Researcher: The bacterial cell division protein ZapB presents a long helix on which greasy side chains lie among acids, amides and lysines. How does a minibinder cover the greasy parts while accommodating the charges?

Target sequence: MTMSLEVFEKLESKVQQAIDTITLLQMEIEELKEKNNALAQEVHSAQNGREELERENQQLREQQNGWQDRLQALLGRMEEV

Starting binder: SELLRRAKSLLRRLQALERRIIRRMHRLKRELIQAVEEAQENGASKWVINAIIDNAADRWDIRMAFLRQVRALEREVRAAIRAEEENIRRNS

In silico complex, binder last:
């Protein structure tokens, strides 16, 4: 069967459009993957930061309770007199 | 002929795209294996590991669809090449 120029040019346009579309979508997938990896690293870093702040907060609460205990003990001795 | 030259050029472009898609699919497989291994070493839950697998499966399916489309177009262009070659032989 002899292929006319018009039939071929329709096929050519379809193929060119598919190549351009697939190439663009592959690039967008790579960009989304890079963004996803960066966000995963941000989440991991935030989780580590939260855990460190929780540990620091507990230490500060223990330090604060320490001087409160000493003050209450001193005030108690003051009442004995 | 000009038409035959254009058709063959189009086939070469499709084949190059096919190779690129296949390379990216191979990369996805390697990255999946590595991601699962790293998650296991870090003590991730089975829920996290399954999410990694599901994400990779979705990405694989998208690339497989691209590959099937490219291969279908290669068949159409090869048919066009064969038809034009036959036309040239009949008119020589």
């Amino acid at each position: 069967m002899t292929m006319s120029l018009e039939v071929f040019e329709k096929l050519e346009s379809k193929v060119q459009q598919a190549i351009d579309t697939i190439t663009l979508l592959q690039m967008e997938i790579e960009e989304l993957k890079e963004k996803n990896n960066a966000l995963a690293q941000e989440v991991h870093s935030a989780q580590n930061g939260r855990e460190e702040l929780e540990r620091e907060n507990q230490q500060l609460r223990e330090q604060q309770n320490g001087w409160q205990d000493r003050l209450q003990a001193l005030l108690g001795r003051m009442e004995e007199v | 002929s000009e038409l035959l030259r254009r058709a063959k050029s189009l086939l070469r472009r499709l084949q190059a795209l096919e190779r690129r898609i296949i390379r990216r699919m191979h990369r996805l497989k390697r990255e999946l294996i590595q991601a699962v291994e790293e998650a296991q070493e870090n003590g991730a839950s089975k829920w996290v590991i399954n999410a990694i697998i599901d994400n990779a499966a979705d990405r694989w399916d998208i690339r497989m669809a691209f590959l099937r489309q490219v291969r279908a177009l290669e068949r159409e262009v090869r048919a066009a090449i064969r038809a034009e070659e036959e036309n040239i032989r009949r008119n020589s």

Modeller: The starting design lays two helices along it. Every structure and outcome here is computed by a model, with no binding measured. Edited residues always belong to the binder, and each round is compared with the incumbent, the best design so far.

Researcher: What does R27K/E31S/Q69E/E84Q do? R27 and E31 form salt bridges with target E30 and K33 respectively, Q69 grazes target A18 and I22, and E84 has no steady partner.

Modeller: Predicted affinity is essentially unchanged, so the incumbent stays. Both bridges go, E69 remains marginal, and binder W47 gains contact with target V43. Those bridges may contribute little, or their loss may be offset.

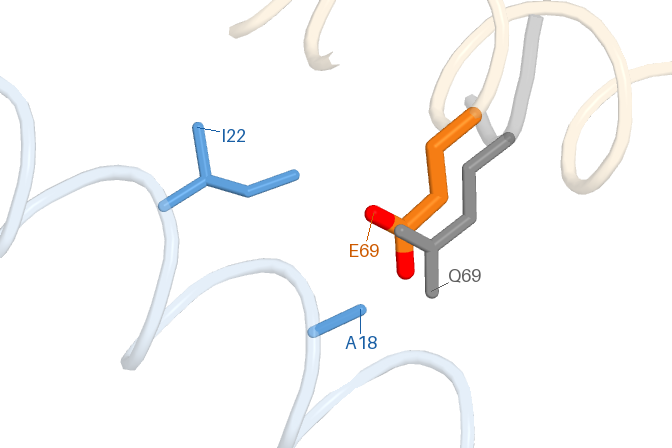
Q69E beside target A18 and I22, with the old side chain gray, the new one orange and target residues blue. In every panel, a dashed line is a polar contact in that particular model; the text follows the consensus of the predictions, so the two can differ.

Researcher: And R6K/A7L/L17G/L73F? R6 and A7 touch target F8, with R6 also bridging E9 and E12. L17 meets target I19 and I22, and L73 meets K14 and V15.

Modeller: Predicted affinity decreases sharply, and no reliable binding geometry emerges. Glycine removes a packing side chain and tends to loosen helices, making it a suspect, though no edit is isolated.

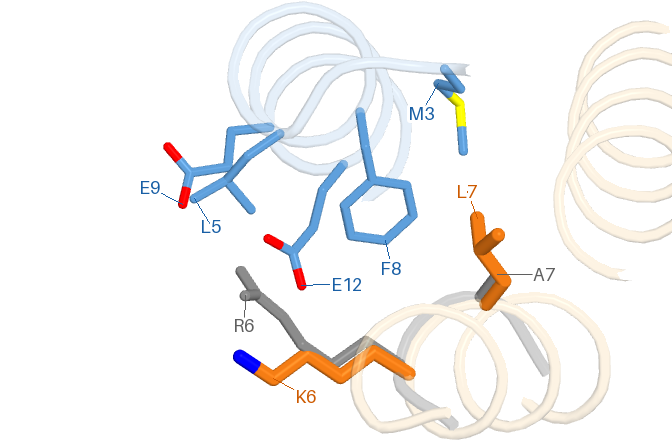
R6K and A7L overlaid on the earlier pose, near target F8, E9 and E12.

Researcher: What about R24H/F66K? R24 hydrogen-bonds to target Q26, and F66 rests against target I22, L25, Q26 and I29.

Modeller: The pair is predicted to impair binding severely, leaving the pose uncertain. Putting a charge into that largely greasy patch is a plausible cause.

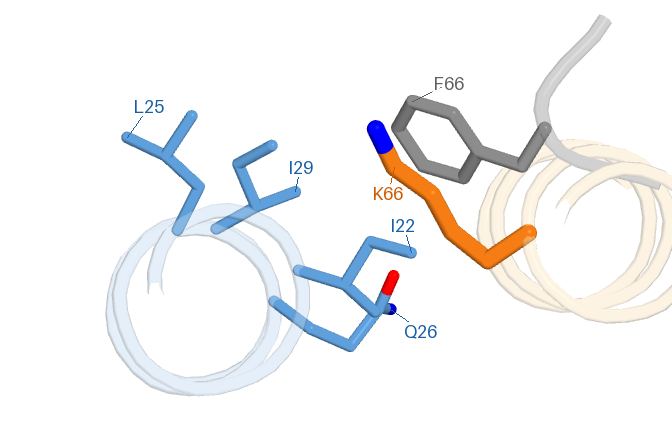
F66K among target I22, L25, Q26 and I29.

Researcher: Take L3V/I21H/Q69M/V77M. L3 sits against target F8, while the others only skim the target helix.

Modeller: Predicted affinity decreases steeply, with no trustworthy placement. Valine may be too short for F8, but the contacts cannot assign blame.

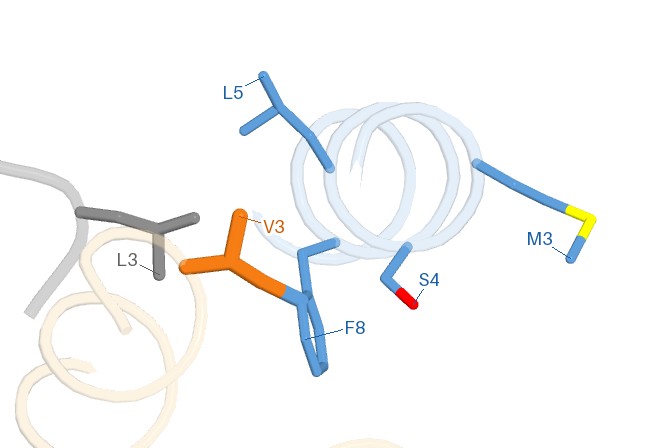
L3V near target L5 and F8.

Researcher: How does L14F/R63I fare? L14 contacts target V15 and I19, and R63 pairs with target E30.

Modeller: It is predicted to impair binding greatly, and the model cannot settle on a complex. The ring may crowd a tight spot, while isoleucine has no polar group for E30.

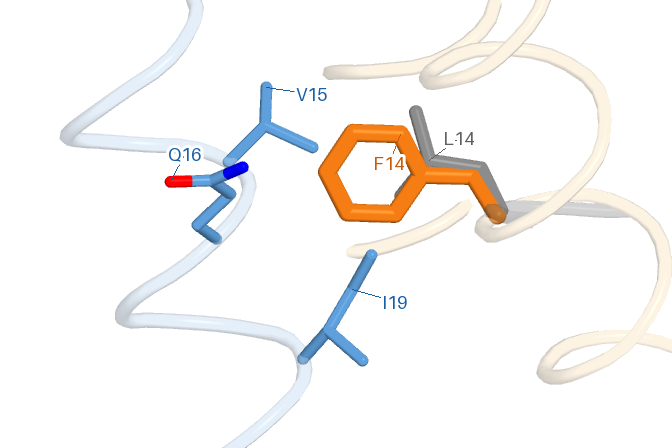
L14F overlaid on the earlier pose, near target V15, Q16 and I19.

Researcher: And I21L alone? I21, on the first helix, brushes target I22 and Q26.

Modeller: Predicted affinity holds about level, and the edit is not kept. L21 leans on target Q26 while binder R24 loses its hydrogen bond there, perhaps an even trade.

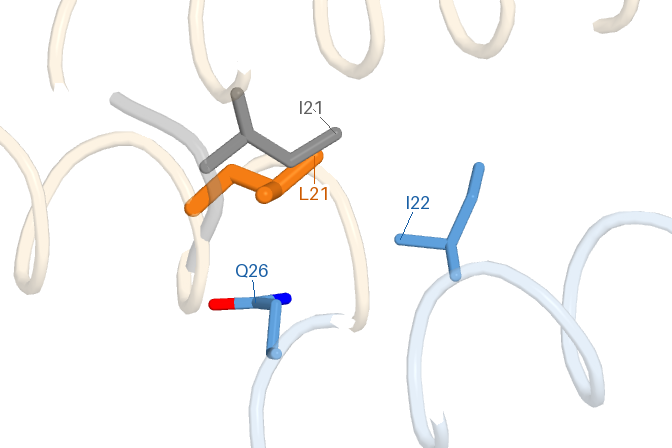
I21L beside target I22 and Q26.

Researcher: What if L3, against target F8, gets the edit L3S?

Modeller: Predicted affinity decreases. Serine hardly reaches target L5 or F8, and is probably too small and polar to cover them.

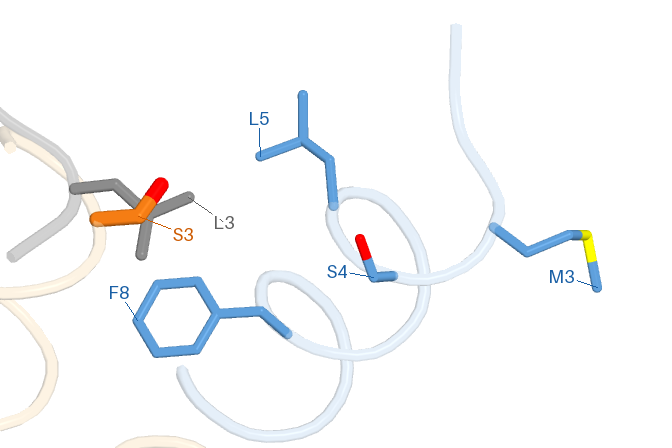
L3S near target L5 and F8.

Researcher: And L10K? L10 lies against target E12 and V15.

Modeller: That is predicted to impair binding, and the pose becomes doubtful. Although E12 offers an opposite charge, nonpolar cover for V15 seems to matter more.

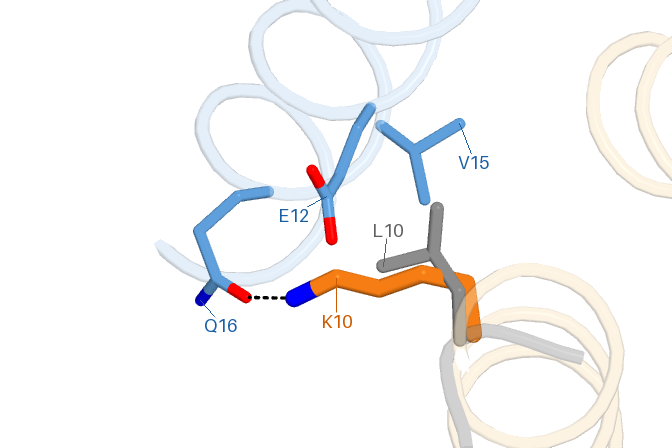
L10K beside target E12, V15 and Q16.

Researcher: What comes of L3I/A51F? L3 touches target F8, and A51, on the second helix, has no steady contact.

Modeller: Predicted affinity increases, making this the incumbent. I3 reaches both target L5 and F8, and F51 meets target N36, though binder N87 lets go of target T2. Either added contact could explain the gain.

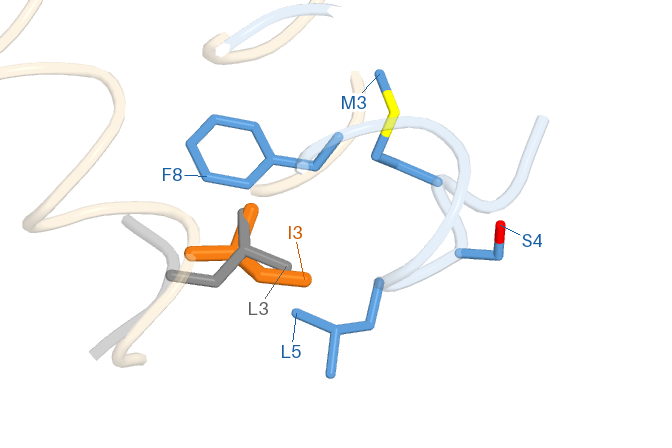
L3I near target L5 and F8.

Researcher: Consider S45A/N55T/R63Y/V77R. R63 now bonds to target Q26 and E30. S45, in the loop, grazes target Q47, N55 grazes N36, and V77 grazes L11 and V15.

Modeller: Predicted affinity decreases drastically, without a dependable pose. Arginine may be unwelcome beside greasy L11 and V15, but the edits are confounded.

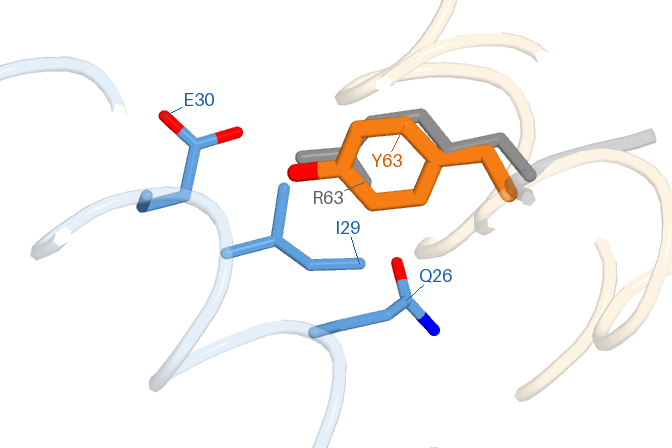
R63Y overlaid on the earlier pose, near target Q26, I29 and E30.

Researcher: What about R13E/E76R? R13 rests on target I19, while E76 touches target L11 and pairs with K14.

Modeller: These charge reversals are predicted to impair binding. E13 scarcely meets I19, and R76 keeps L11 but faces positive K14. Lost packing and repulsion probably both contribute.

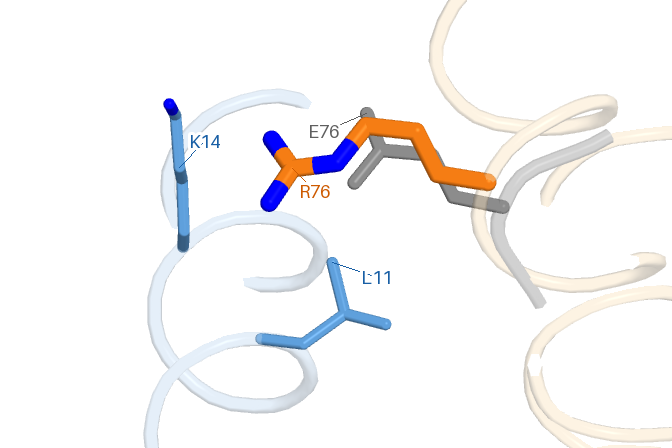
E76R beside target L11 and K14.

Researcher: And R63Y by itself, replacing the arginine that bonds to target Q26 and E30?

Modeller: It is predicted to improve binding and joins the incumbent. Tyrosine covers target I29 and hydrogen-bonds to E30, apparently suiting this boundary between greasy and charged surface. Binder S45 and V48 also gain contacts with target Q47 and V43. The earlier loss therefore seems to involve its companion edits.

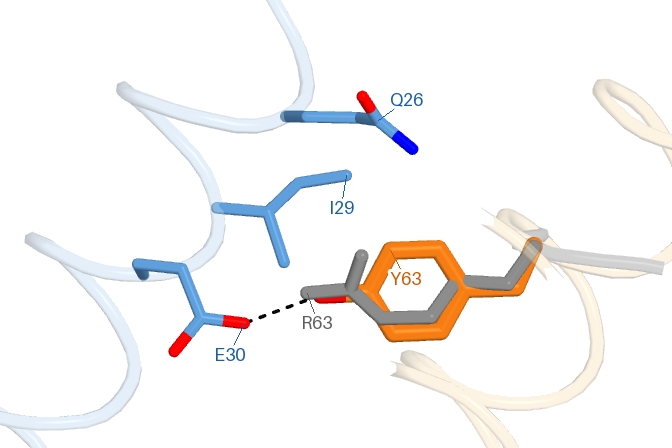
R63Y beside target Q26, I29 and E30.

Researcher: How about A7E/L10P/R20K/R24H? A7 and L10 touch target F8, with L10 also on E12 and V15. R20 skims target T23 and Q26, and R24 bonds to Q26.

Modeller: Predicted affinity decreases heavily, and no convincing complex forms. Proline probably disrupts the first helix, and glutamate is a poor chemical match for F8.

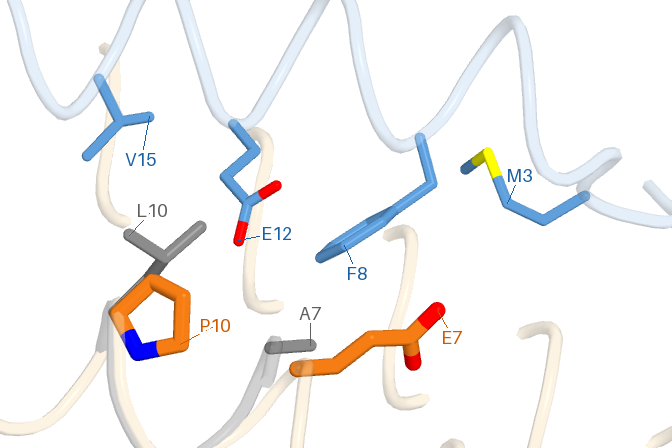
L10P and A7E overlaid on the earlier pose, near target F8, E12 and V15.

Researcher: What does I3L/A7L/E31Q/V48R give? I3 touches target L5 and F8, A7 touches F8, E31 pairs with K33, and V48 meets V43.

Modeller: A large decrease in predicted affinity. L3 and L7 still contact target F8, but Q31 loses K33, and R48 trades V43 for a hydrogen bond to target N37. Binder R6, R13 and S45 also lose contacts, suggesting a shifted fit.

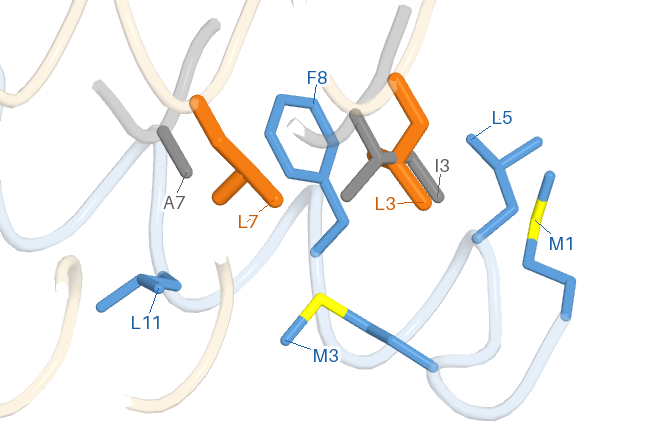
I3L and A7L near target L5, F8 and L11.

Researcher: And I3L/L17F/R59E/L73F? I3 touches target L5 and F8, L17 meets I19 and I22, and L73 meets K14 and V15. R59 lies on target I29 and pairs with E30, close to positive K33.

Modeller: Predicted affinity increases, and all these edits carry forward. L3 keeps only F8, F17 retains I19 and I22, and F73 extends to target L11 and A18. E59 pairs with K33 but sits near negative E30. Broader aromatic packing may help, though no single edit can be credited.

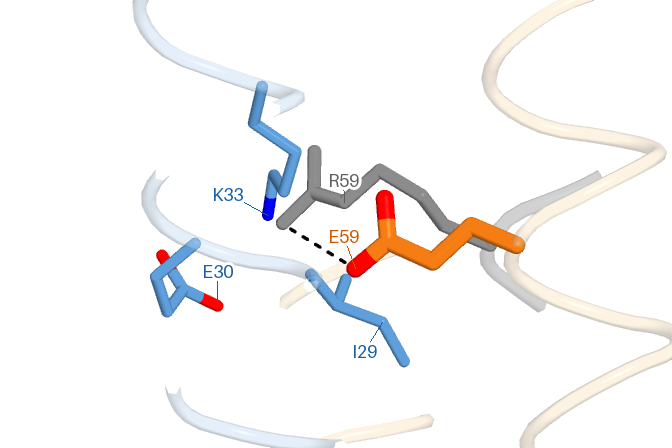
R59E beside target I29, E30 and K33.

Researcher: What about F51L/E59R? F51 now covers target N36 and A40, and E59 touches target I29 and pairs with K33.

Modeller: The combination is predicted to impair binding. L51 makes no steady contact, binder V48 loses target V43, and R59 regains E30 but again faces K33. The lost ring, the reversed charge, or both could be responsible.

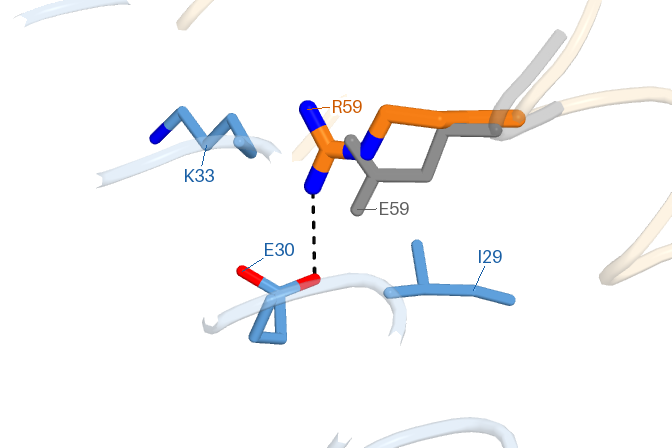
E59R beside target I29, E30 and K33.

Researcher: Which design comes out best overall?

Modeller: The one carrying L17F/A51F/R59E/R63Y/L73F, with L3 restored. Its modelled interface is confident, and it is predicted to bind far better than the start.

Final binder: SELLRRAKSLLRRLQAFERRIIRRMHRLKRELIQAVEEAQENGASKWVINFIIDNAADEWDIYMAFLRQVRAFEREVRAAIRAEEENIRRNS

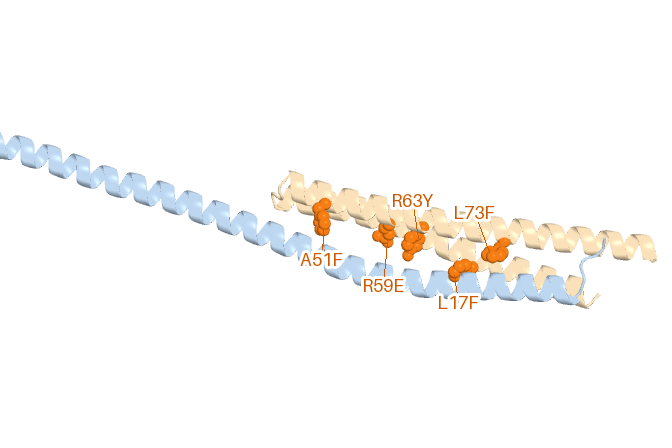
The final complex, target pale blue and binder pale orange, with side chains that differ from the start as orange spheres.

Researcher: So what does this target want from a binder?

Modeller: The predictions favor continuous nonpolar cover: leucine or isoleucine at binder position 3 for target F8, leucines at 10 and 14 for V15, and phenylalanine at 66 for I22, L25 and I29. They favor tyrosine at 63, where target I29 borders E30. Phenylalanines at 17, 51 and 73, and glutamate at 59 facing target K33, also appear favorable, though they arrived in combinations. The predictions disfavor serine at 3 and lysine at 10. Less certainly, they argue against charges on other greasy patches, arginine facing target K14, and glycine or proline within the first helix.